# Mutations in a nanobody directed at a receiver domain

The nanobody covers a mostly helical surface of the Cyclic-phosphate processing Receiver domain-containing protein, where aromatic and aliphatic side chains lie among charged and polar ones. All structures and binding outcomes described here are computed, not measured.

Target sequence: MKLYLDDVRDLPDDSFTLVRSYEEAVLFVKDNGIPPFISFDHDLGVDENENLLPTGYDFAKWLVDMDMDNIYKFPENFTFHVHSANPVGKANIEGYLNNYLKSR

Starting nanobody: EVQLVESGGGVVQPGGSLRLSCAASGFTFSDYSMEWVRQAPGKGPEWVSSIFYRRGVKLYADSVKGRFTISRDNSKNTLYLQMNSLRPEDTALYYCARGGGSAGDGGYPEPYYSSQGTLVTVSS

Predicted structure:
């Protein structure tokens, strides 16, 4: 099972489940556990007042919190990709997850 | 209301050291993971380091690993960042942020809980 988090883009192929927001990604994990593969976007849009919606980086942080508290655990063979065009957001997600997964 | 106030920034030569502090109020500090984020002029906010409320786990961006040390004192509601071997590319406005809590709801999606930050300038 592969999760694709993106507010705009269509799926790259049929093997992915698409979620369009932080909230949808969280609900997916609550229903299914952490999937063995996630492809992250960083920028997930703004609300009607132009405030930033939760980002892919916020979702990565939530996953780490869930794993650390033993609520939802990363599967043993977990891997991920960051497909974001935002270089700082990509580096934040990659740095955060890679450093956490190495330290556990 | 949640408040985070950073201090300890300043001007320092390359190779120097600074210690940043972040005073927290308006929430149970010990229940939350905390992080440092920095923003250089014209760039997006860059994650620097996190410290978790459980187990004392500390994470660092590769660009600062071995040079920066994050710590916290729950009795003083204060987060710290010890920055050693500073480089010109460390020049940025540094913010602390509240991360996820023990309640399992994760952090809210706000990029900052502080409006101010503390400026670090590394320059000869």
């Amino acid at each position: 099972m592969k999760l694709y988090l993106d507010d705009v883009r269509d799926l790259p192929d049929d093997s992915f489940t698409l979620v369009r927001s932080y909230e949808e990604a969280v609900l997916f994990v609550k229903d299914n556990g952490i999937p063995p593969f996630i492809s992250f976007d960083h920028d997930l849009g703004v609300d009607e007042n132009e405030n930033l919606l939760p980002t892919g980086y916020d979702f990565a942080k939530w996953l780490v919190d869930m794993d650390m508290d033993n609520i939802y655990k990363f599967p043993e063979n977990f891997t991920f990709h960051v497909h974001s065009a935002n270089p700082v957001g990509k580096a934040n997600i990659e740095g955060y997850l890679n450093n956490y997964l190495k330290s556990r | 209301e949640v408040q985070l106030v950073e201090s300890g920034g300043g001007v320092v030569q390359p190779g120097g050291s600074l210690r940043l502090s972040c005073a927290a109020s308006g929430f149970t500090f010990s229940d939350y993971s905390m992080e440092w984020v920095r923003q250089a002029p014209g760039k997006g906010p860059e994650w620097v380091s996190s410290i978790f409320y459980r187990r004392g786990v500390k994470l660092y961006a590769d660009s600062v690993k071995g040079r920066f040390t994050i710590s916290r004192d729950n009795s003083k509601n204060t987060l710290y960042l010890q920055m050693n071997s500073l480089r010109p590319e460390d020049t940025a406005l540094y913010y602390c942020a509240r991360g996820g809590g023990s309640a399992g709801d994760g952090g809210y999606p706000e990029p900052y809980y502080s409006s101010q930050g503390t400026l670090v300038t590394v320059s000869s």

Residues are numbered sequentially along each chain, not by an antibody scheme. Every mutation is in the binder, and each mutant is built from and compared with the best design so far, initially the starting nanobody.

## R to S at position 55 and G to Y at position 104

R55, in CDR2, hydrogen-bonds to the backbone of target M68, while G104, in a glycine-rich stretch, grazes target M66 and I71. The mutant is predicted to be a far looser binder. It has no reliably modelled pose, so the lost hydrogen bond and the added bulk both remain possible causes.

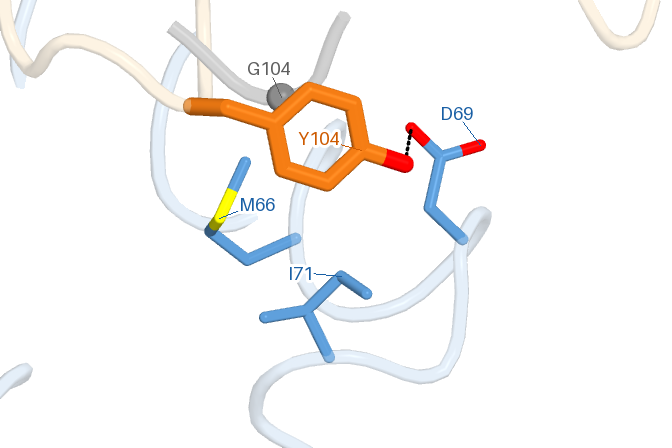
G to Y at position 104 near target M66, D69 and I71, with the old residue gray, the new one orange and target residues blue. Here and below, any dashes link polar atoms that lie close in one sampled model; a bond that most other predictions lack is treated as absent in the text.

## L to H at position 59

L59, in CDR2, rests against target Y96, N99 and Y100. The predicted effect on binding is a large reduction. No dependable pose emerges, but polar histidine is probably a poor substitute for leucine against two aromatic rings.

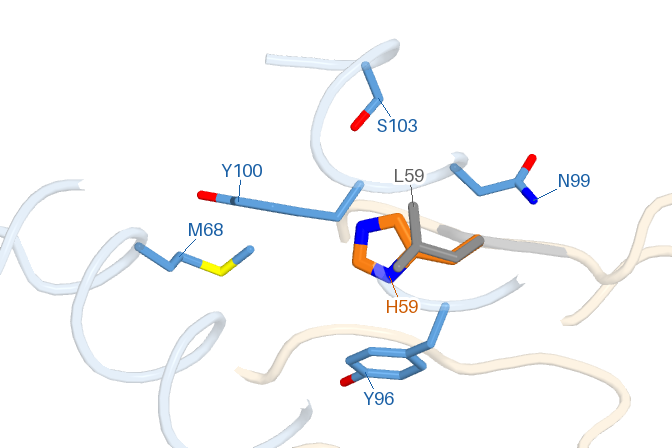
L to H at position 59, overlaid on the earlier pose, near target Y96, N99 and Y100.

## R to Q at position 54 and R to G at position 55

In CDR2, R54 forms a salt bridge with target D69, and R55 bonds to the target M68 backbone. On this prediction, the pair would make binding much weaker. The binder's placement becomes uncertain, plausibly because two positive charges disappear beside an acidic residue.

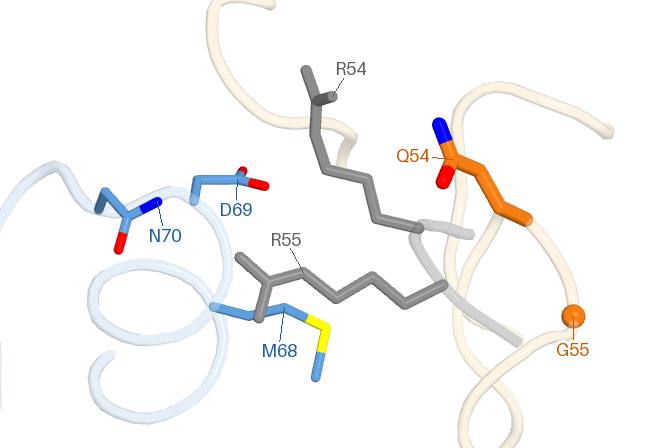
R to Q at position 54 and R to G at position 55, overlaid on the earlier pose, near target M68 and D69.

## G to D at position 106 and G to L at position 107

G106 lightly touches target W62 and M66, and G107 brushes target Y22. The resulting nanobody is modelled as a looser binder, without a well-defined pose. Losing two glycines may restrict the backbone, or these particular side chains may fit poorly.

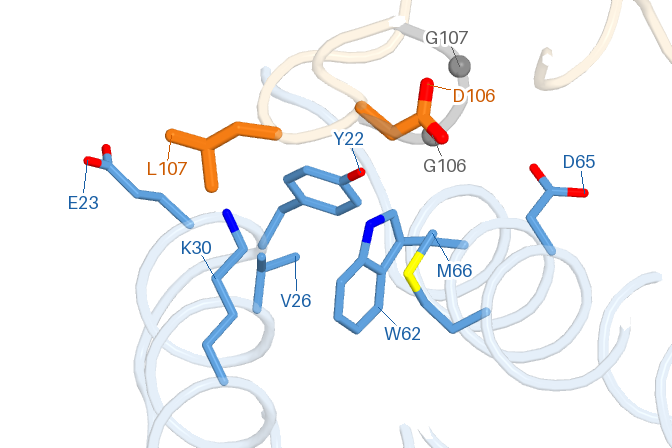
G to D at position 106 and G to L at position 107, near target Y22, W62 and M66.

## S to Y at position 50 and S to T at position 102

S50, in CDR2, just reaches target Y96, and S102 makes marginal contact with target D69. The computed effect is a large loss of binding, and the complex cannot be modelled with confidence. Tyrosine may be too large for position 50, though its effect is not separated from the threonine's.

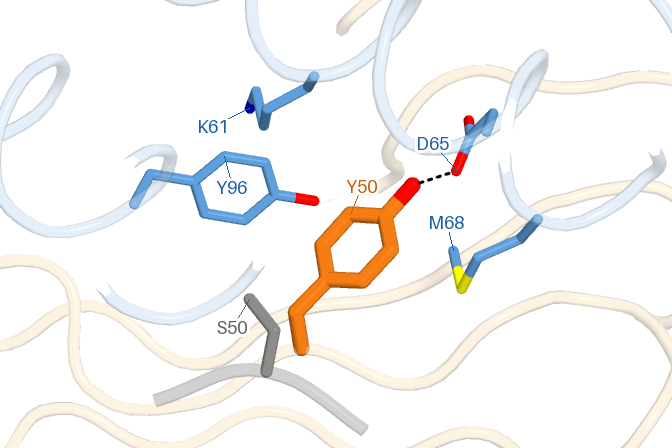
S to Y at position 50, near target K61, D65, M68 and Y96.

## R to Y at position 55 and G to P at position 104

R55 bonds to the target M68 backbone, and G104 skims target M66 and I71. These mutations are expected to weaken binding. P104 settles against target I71, but Y55 finds no lasting partner, so the new packing may not repay the lost hydrogen bond.

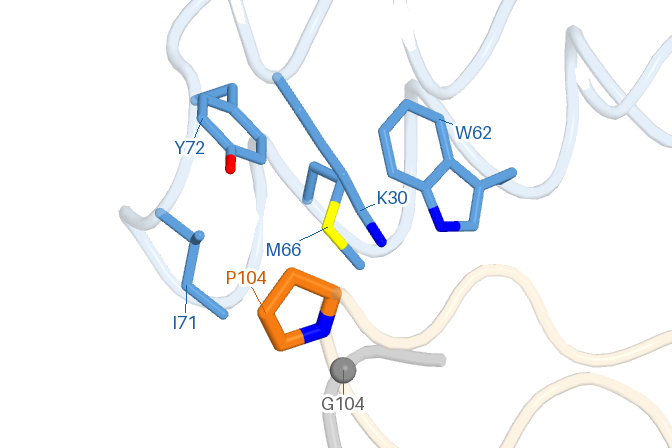
G to P at position 104, near target W62, M66 and I71.

## G to D at position 106

G106, at the fringe of target W62 and M66, now changes alone. The mutant is a looser binder in the prediction. D106 only grazes target V26 and K30, and binder L59 loses its packing against target N99. The carboxylate may pay for shedding water without gaining a salt bridge.

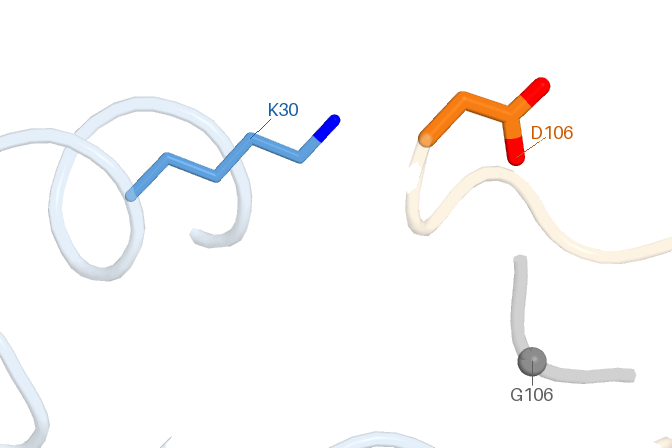
G to D at position 106 near target K30, with the old binder overlaid on the new pose.

## A to S at position 103 and D to G at position 105

Neither A103 nor D105 contacts the target consistently. The modelled effect on binding is a reduction. S103 remains unengaged and G105 gains a backbone hydrogen bond to target K30, so the contacts do not explain the loss.

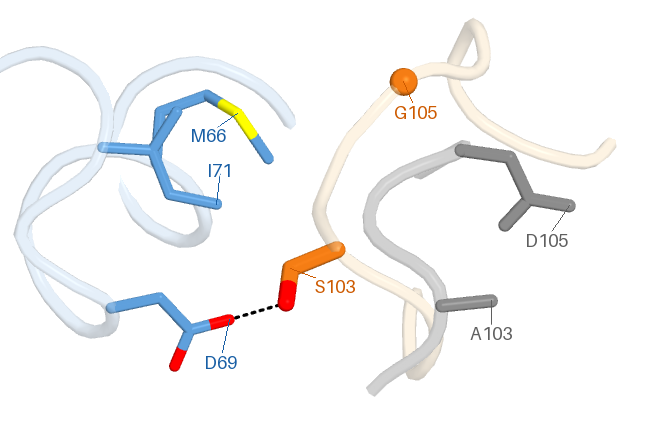
A to S at position 103 and D to G at position 105 near target M66, D69 and I71, with the old binder overlaid on the new pose.

## G to Y at position 106 and G to R at position 107

G106 has only glancing contact with target W62 and M66, as G107 does with target Y22. On this prediction, the mutations would make binding stronger, and both are carried forward. Y106 packs against target W62 and M66, while R107 has no stable partner. An aromatic ring suits that nonpolar patch, but this mutant cannot assign the gain to either residue.

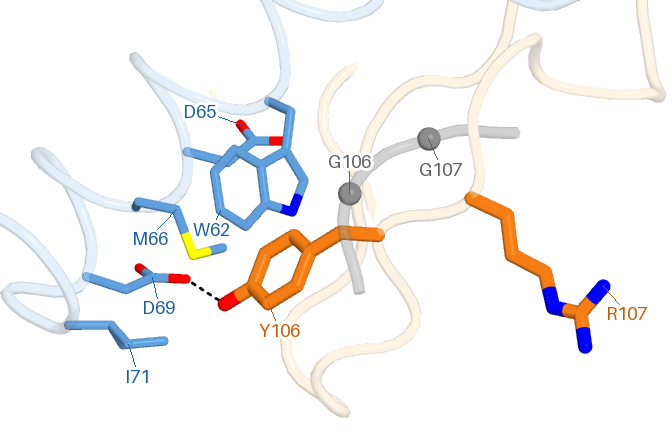
G to Y at position 106 and G to R at position 107, near target W62, M66 and I71.

## V to F at position 57

V57, in CDR2, lies against target M68. The mutant is predicted to be a tighter binder and becomes the best design so far. F57 keeps that contact and also reaches target Y100 and S103, suggesting that the ring covers a largely hydrophobic surface that valine is too short to span.

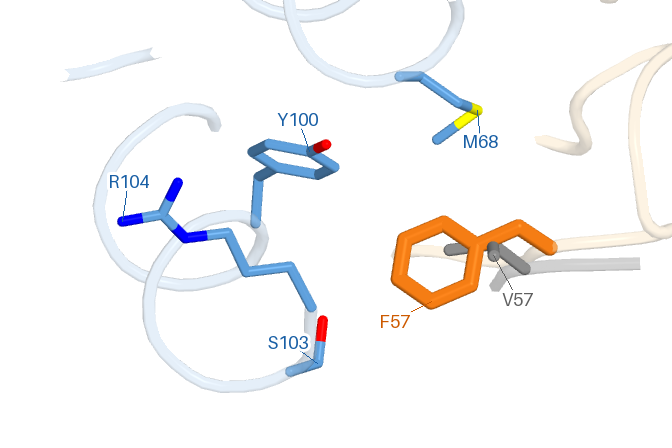
V to F at position 57, near target M68, Y100 and S103.

## F to Y at position 52 and R to N at position 54

F52, in CDR2, sits on target V64 and M68, and R54 pairs with target D69. The predicted effect is a sharp reduction in binding. Y52 retains target M68 and hydrogen-bonds to D69 but leaves V64, while binder N54 scarcely reaches target D69. The new bond probably cannot replace both the nonpolar contact and the salt bridge.

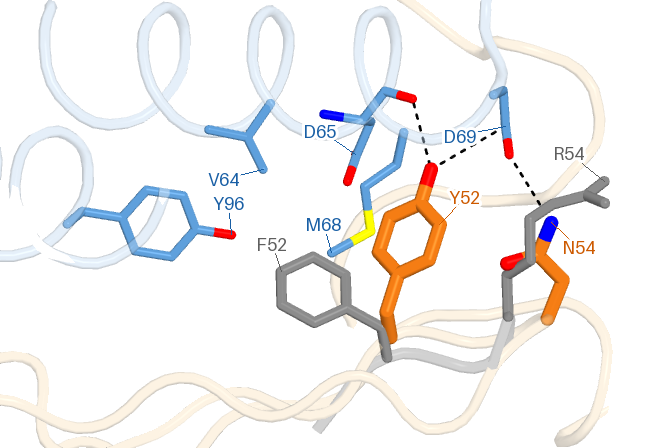
F to Y at position 52 and R to N at position 54, near target V64, M68 and D69.

## F to R at position 52 and R to Q at position 54

F52 again starts on target V64 and M68, with R54 bridging to target D69. By computation, these substitutions would make binding far weaker. R52 forms a salt bridge with target D65 and a hydrogen bond to Y96, binder Q54 hydrogen-bonds to target D69, and both lean on target M68. Burying a charge where phenylalanine sat, while giving up the original salt bridge, may cost more than these bonds return.

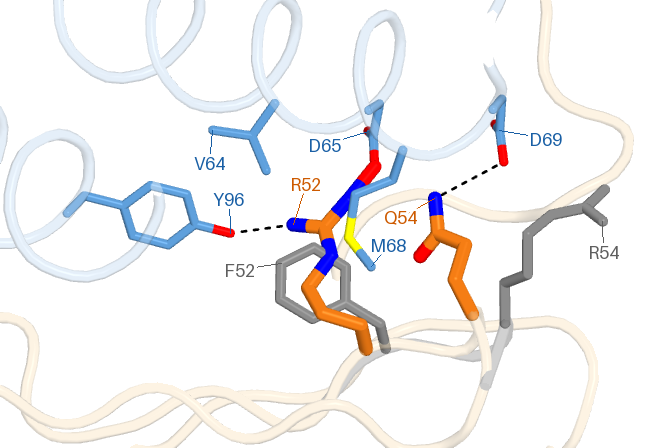
F to R at position 52 and R to Q at position 54, near target D65, M68, D69 and Y96.

## Y to G at position 106

In the best design so far, Y106 lies on target M66 and I71 and hydrogen-bonds to target D69. The mutant is predicted to bind about as tightly, and Y106 is retained. G106 makes no persistent contact, so the tyrosine appears dispensable here. The earlier gain may therefore owe something to R107, although its contacts offer no explanation.

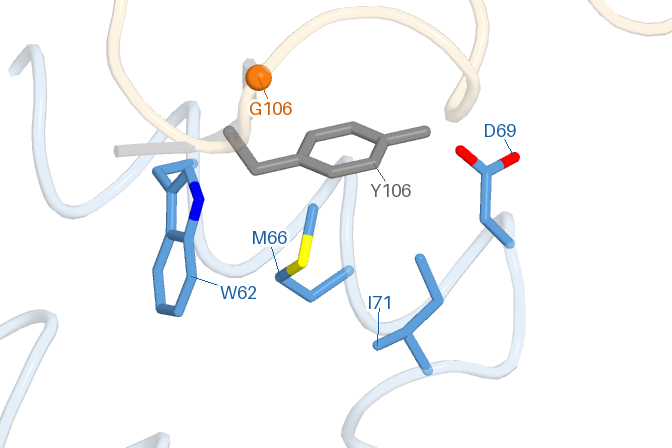
Y to G at position 106, near target M66, D69 and I71.

## S to N at position 33 and R to E at position 107

S33, in CDR1, has no regular partner, and R107 brushes target Y22 and W62. The computed effect on binding is an improvement, and both mutations are kept. N33 hydrogen-bonds to target D65 and E107 forms a salt bridge with target K30, although binder Y106 leaves target I71. Either new polar pairing, or both, could account for the gain.

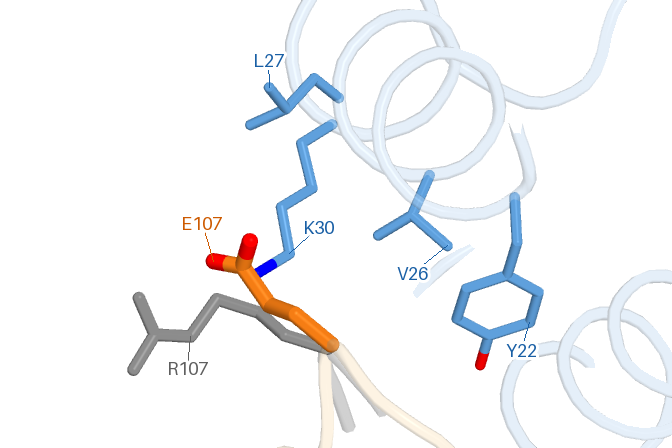
R to E at position 107, near target Y22, V26 and K30.

## E to V at position 35 and Y to F at position 108

E35, in CDR1, hydrogen-bonds to target Y57 and forms a salt bridge with target K61, while Y108 rests on target P54. On this prediction, the pair would weaken binding greatly. No trustworthy pose results. Valine can make neither of glutamate's bonds, a likelier cause than the missing tyrosine hydroxyl, though neither mutation is tested alone.

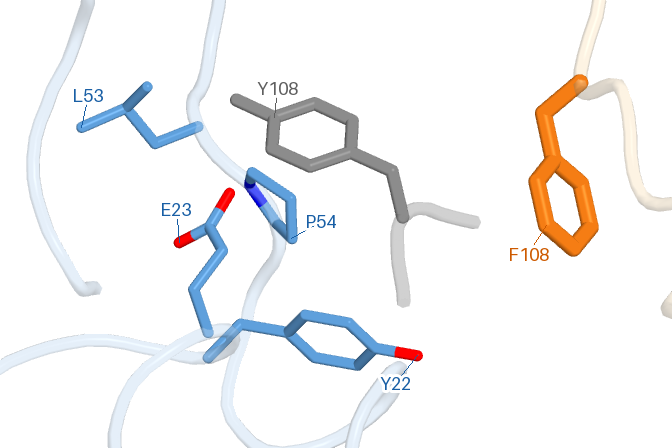
Y to F at position 108, overlaid on the earlier pose, near target Y22, L53 and P54.

## R to Y at position 54 and Y to W at position 106

R54 lies along target M68 and D69, forming a salt bridge with the latter, and Y106 now has a backbone hydrogen bond to target W62. The mutant is expected to be a looser binder. Y54 keeps only target M68, and W106 merely grazes target D65. The new rings apparently fail to make up for the lost polar bonds.

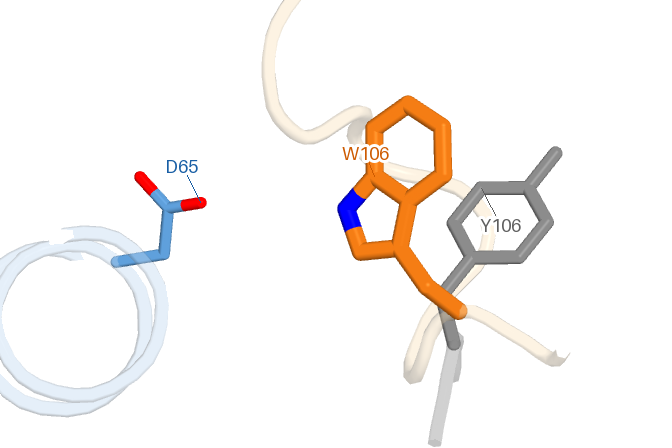
Y to W at position 106, near target D65.

## E to W at position 35 and E to D at position 107

E35 engages target Y57 and K61, and E107 pairs with target K30. The predicted effect on binding is a large reduction, with no convincing pose. Tryptophan removes a charge and may crowd the interface, while the shorter aspartate may reach its lysine less easily.

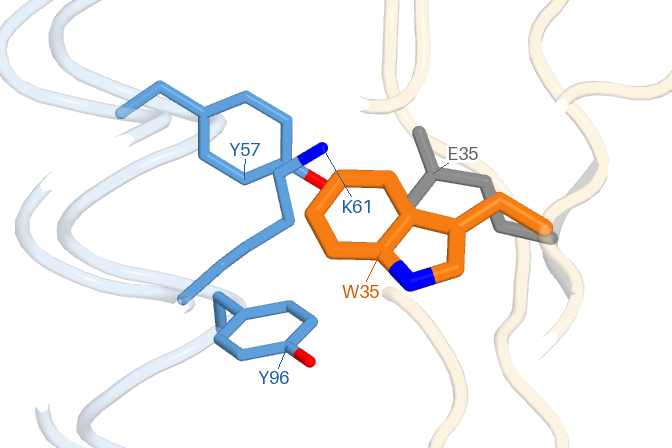
E to W at position 35, overlaid on the earlier pose, near target Y57, K61 and Y96.

## The final design

The best design overall carries S to N at position 33, V to F at position 57, G to Y at position 106 and G to E at position 107. It is predicted to bind far more strongly than the starting nanobody, and its interface is modelled with confidence.

Final nanobody: EVQLVESGGGVVQPGGSLRLSCAASGFTFSDYNMEWVRQAPGKGPEWVSSIFYRRGFKLYADSVKGRFTISRDNSKNTLYLQMNSLRPEDTALYYCARGGGSAGDYEYPEPYYSSQGTLVTVSS

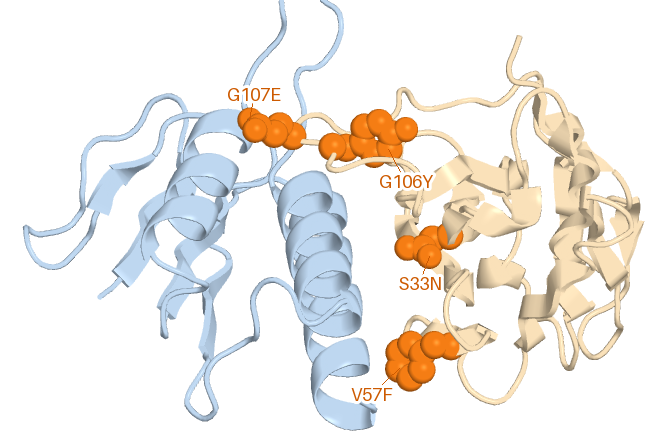
The final complex, with the target pale blue, the binder pale orange and side chains that differ from the start as orange spheres.

## What this target wants from a binder

The predictions favor hydrophobic side chains over target V64, M68, Y96 and Y100, supplied by binder F52, F57 and L59. Single mutations give the clearest evidence, favoring phenylalanine over valine at position 57 and leucine over histidine at position 59. Binder W47 also covers target Y57, N92, G95 and Y96, and binder P109 meets target Y22, P54 and D58, though neither is varied.

Around this core, the favored design offers complementary partners: binder E35 for target K61 and Y57, R54 for target D69, E107 for target K30 and N33 for target D65. Support for each comes from paired mutations and is therefore less direct. Position 106 accepts tyrosine or glycine, but aspartate is disfavored.

The predictions argue against adding polarity to the hydrophobic core, and against mutants that lose E35, R54 or R55 or put a bulky residue at position 50. New hydrogen bonds and salt bridges do not by themselves ensure stronger predicted binding, especially when they replace existing packing or charge pairs.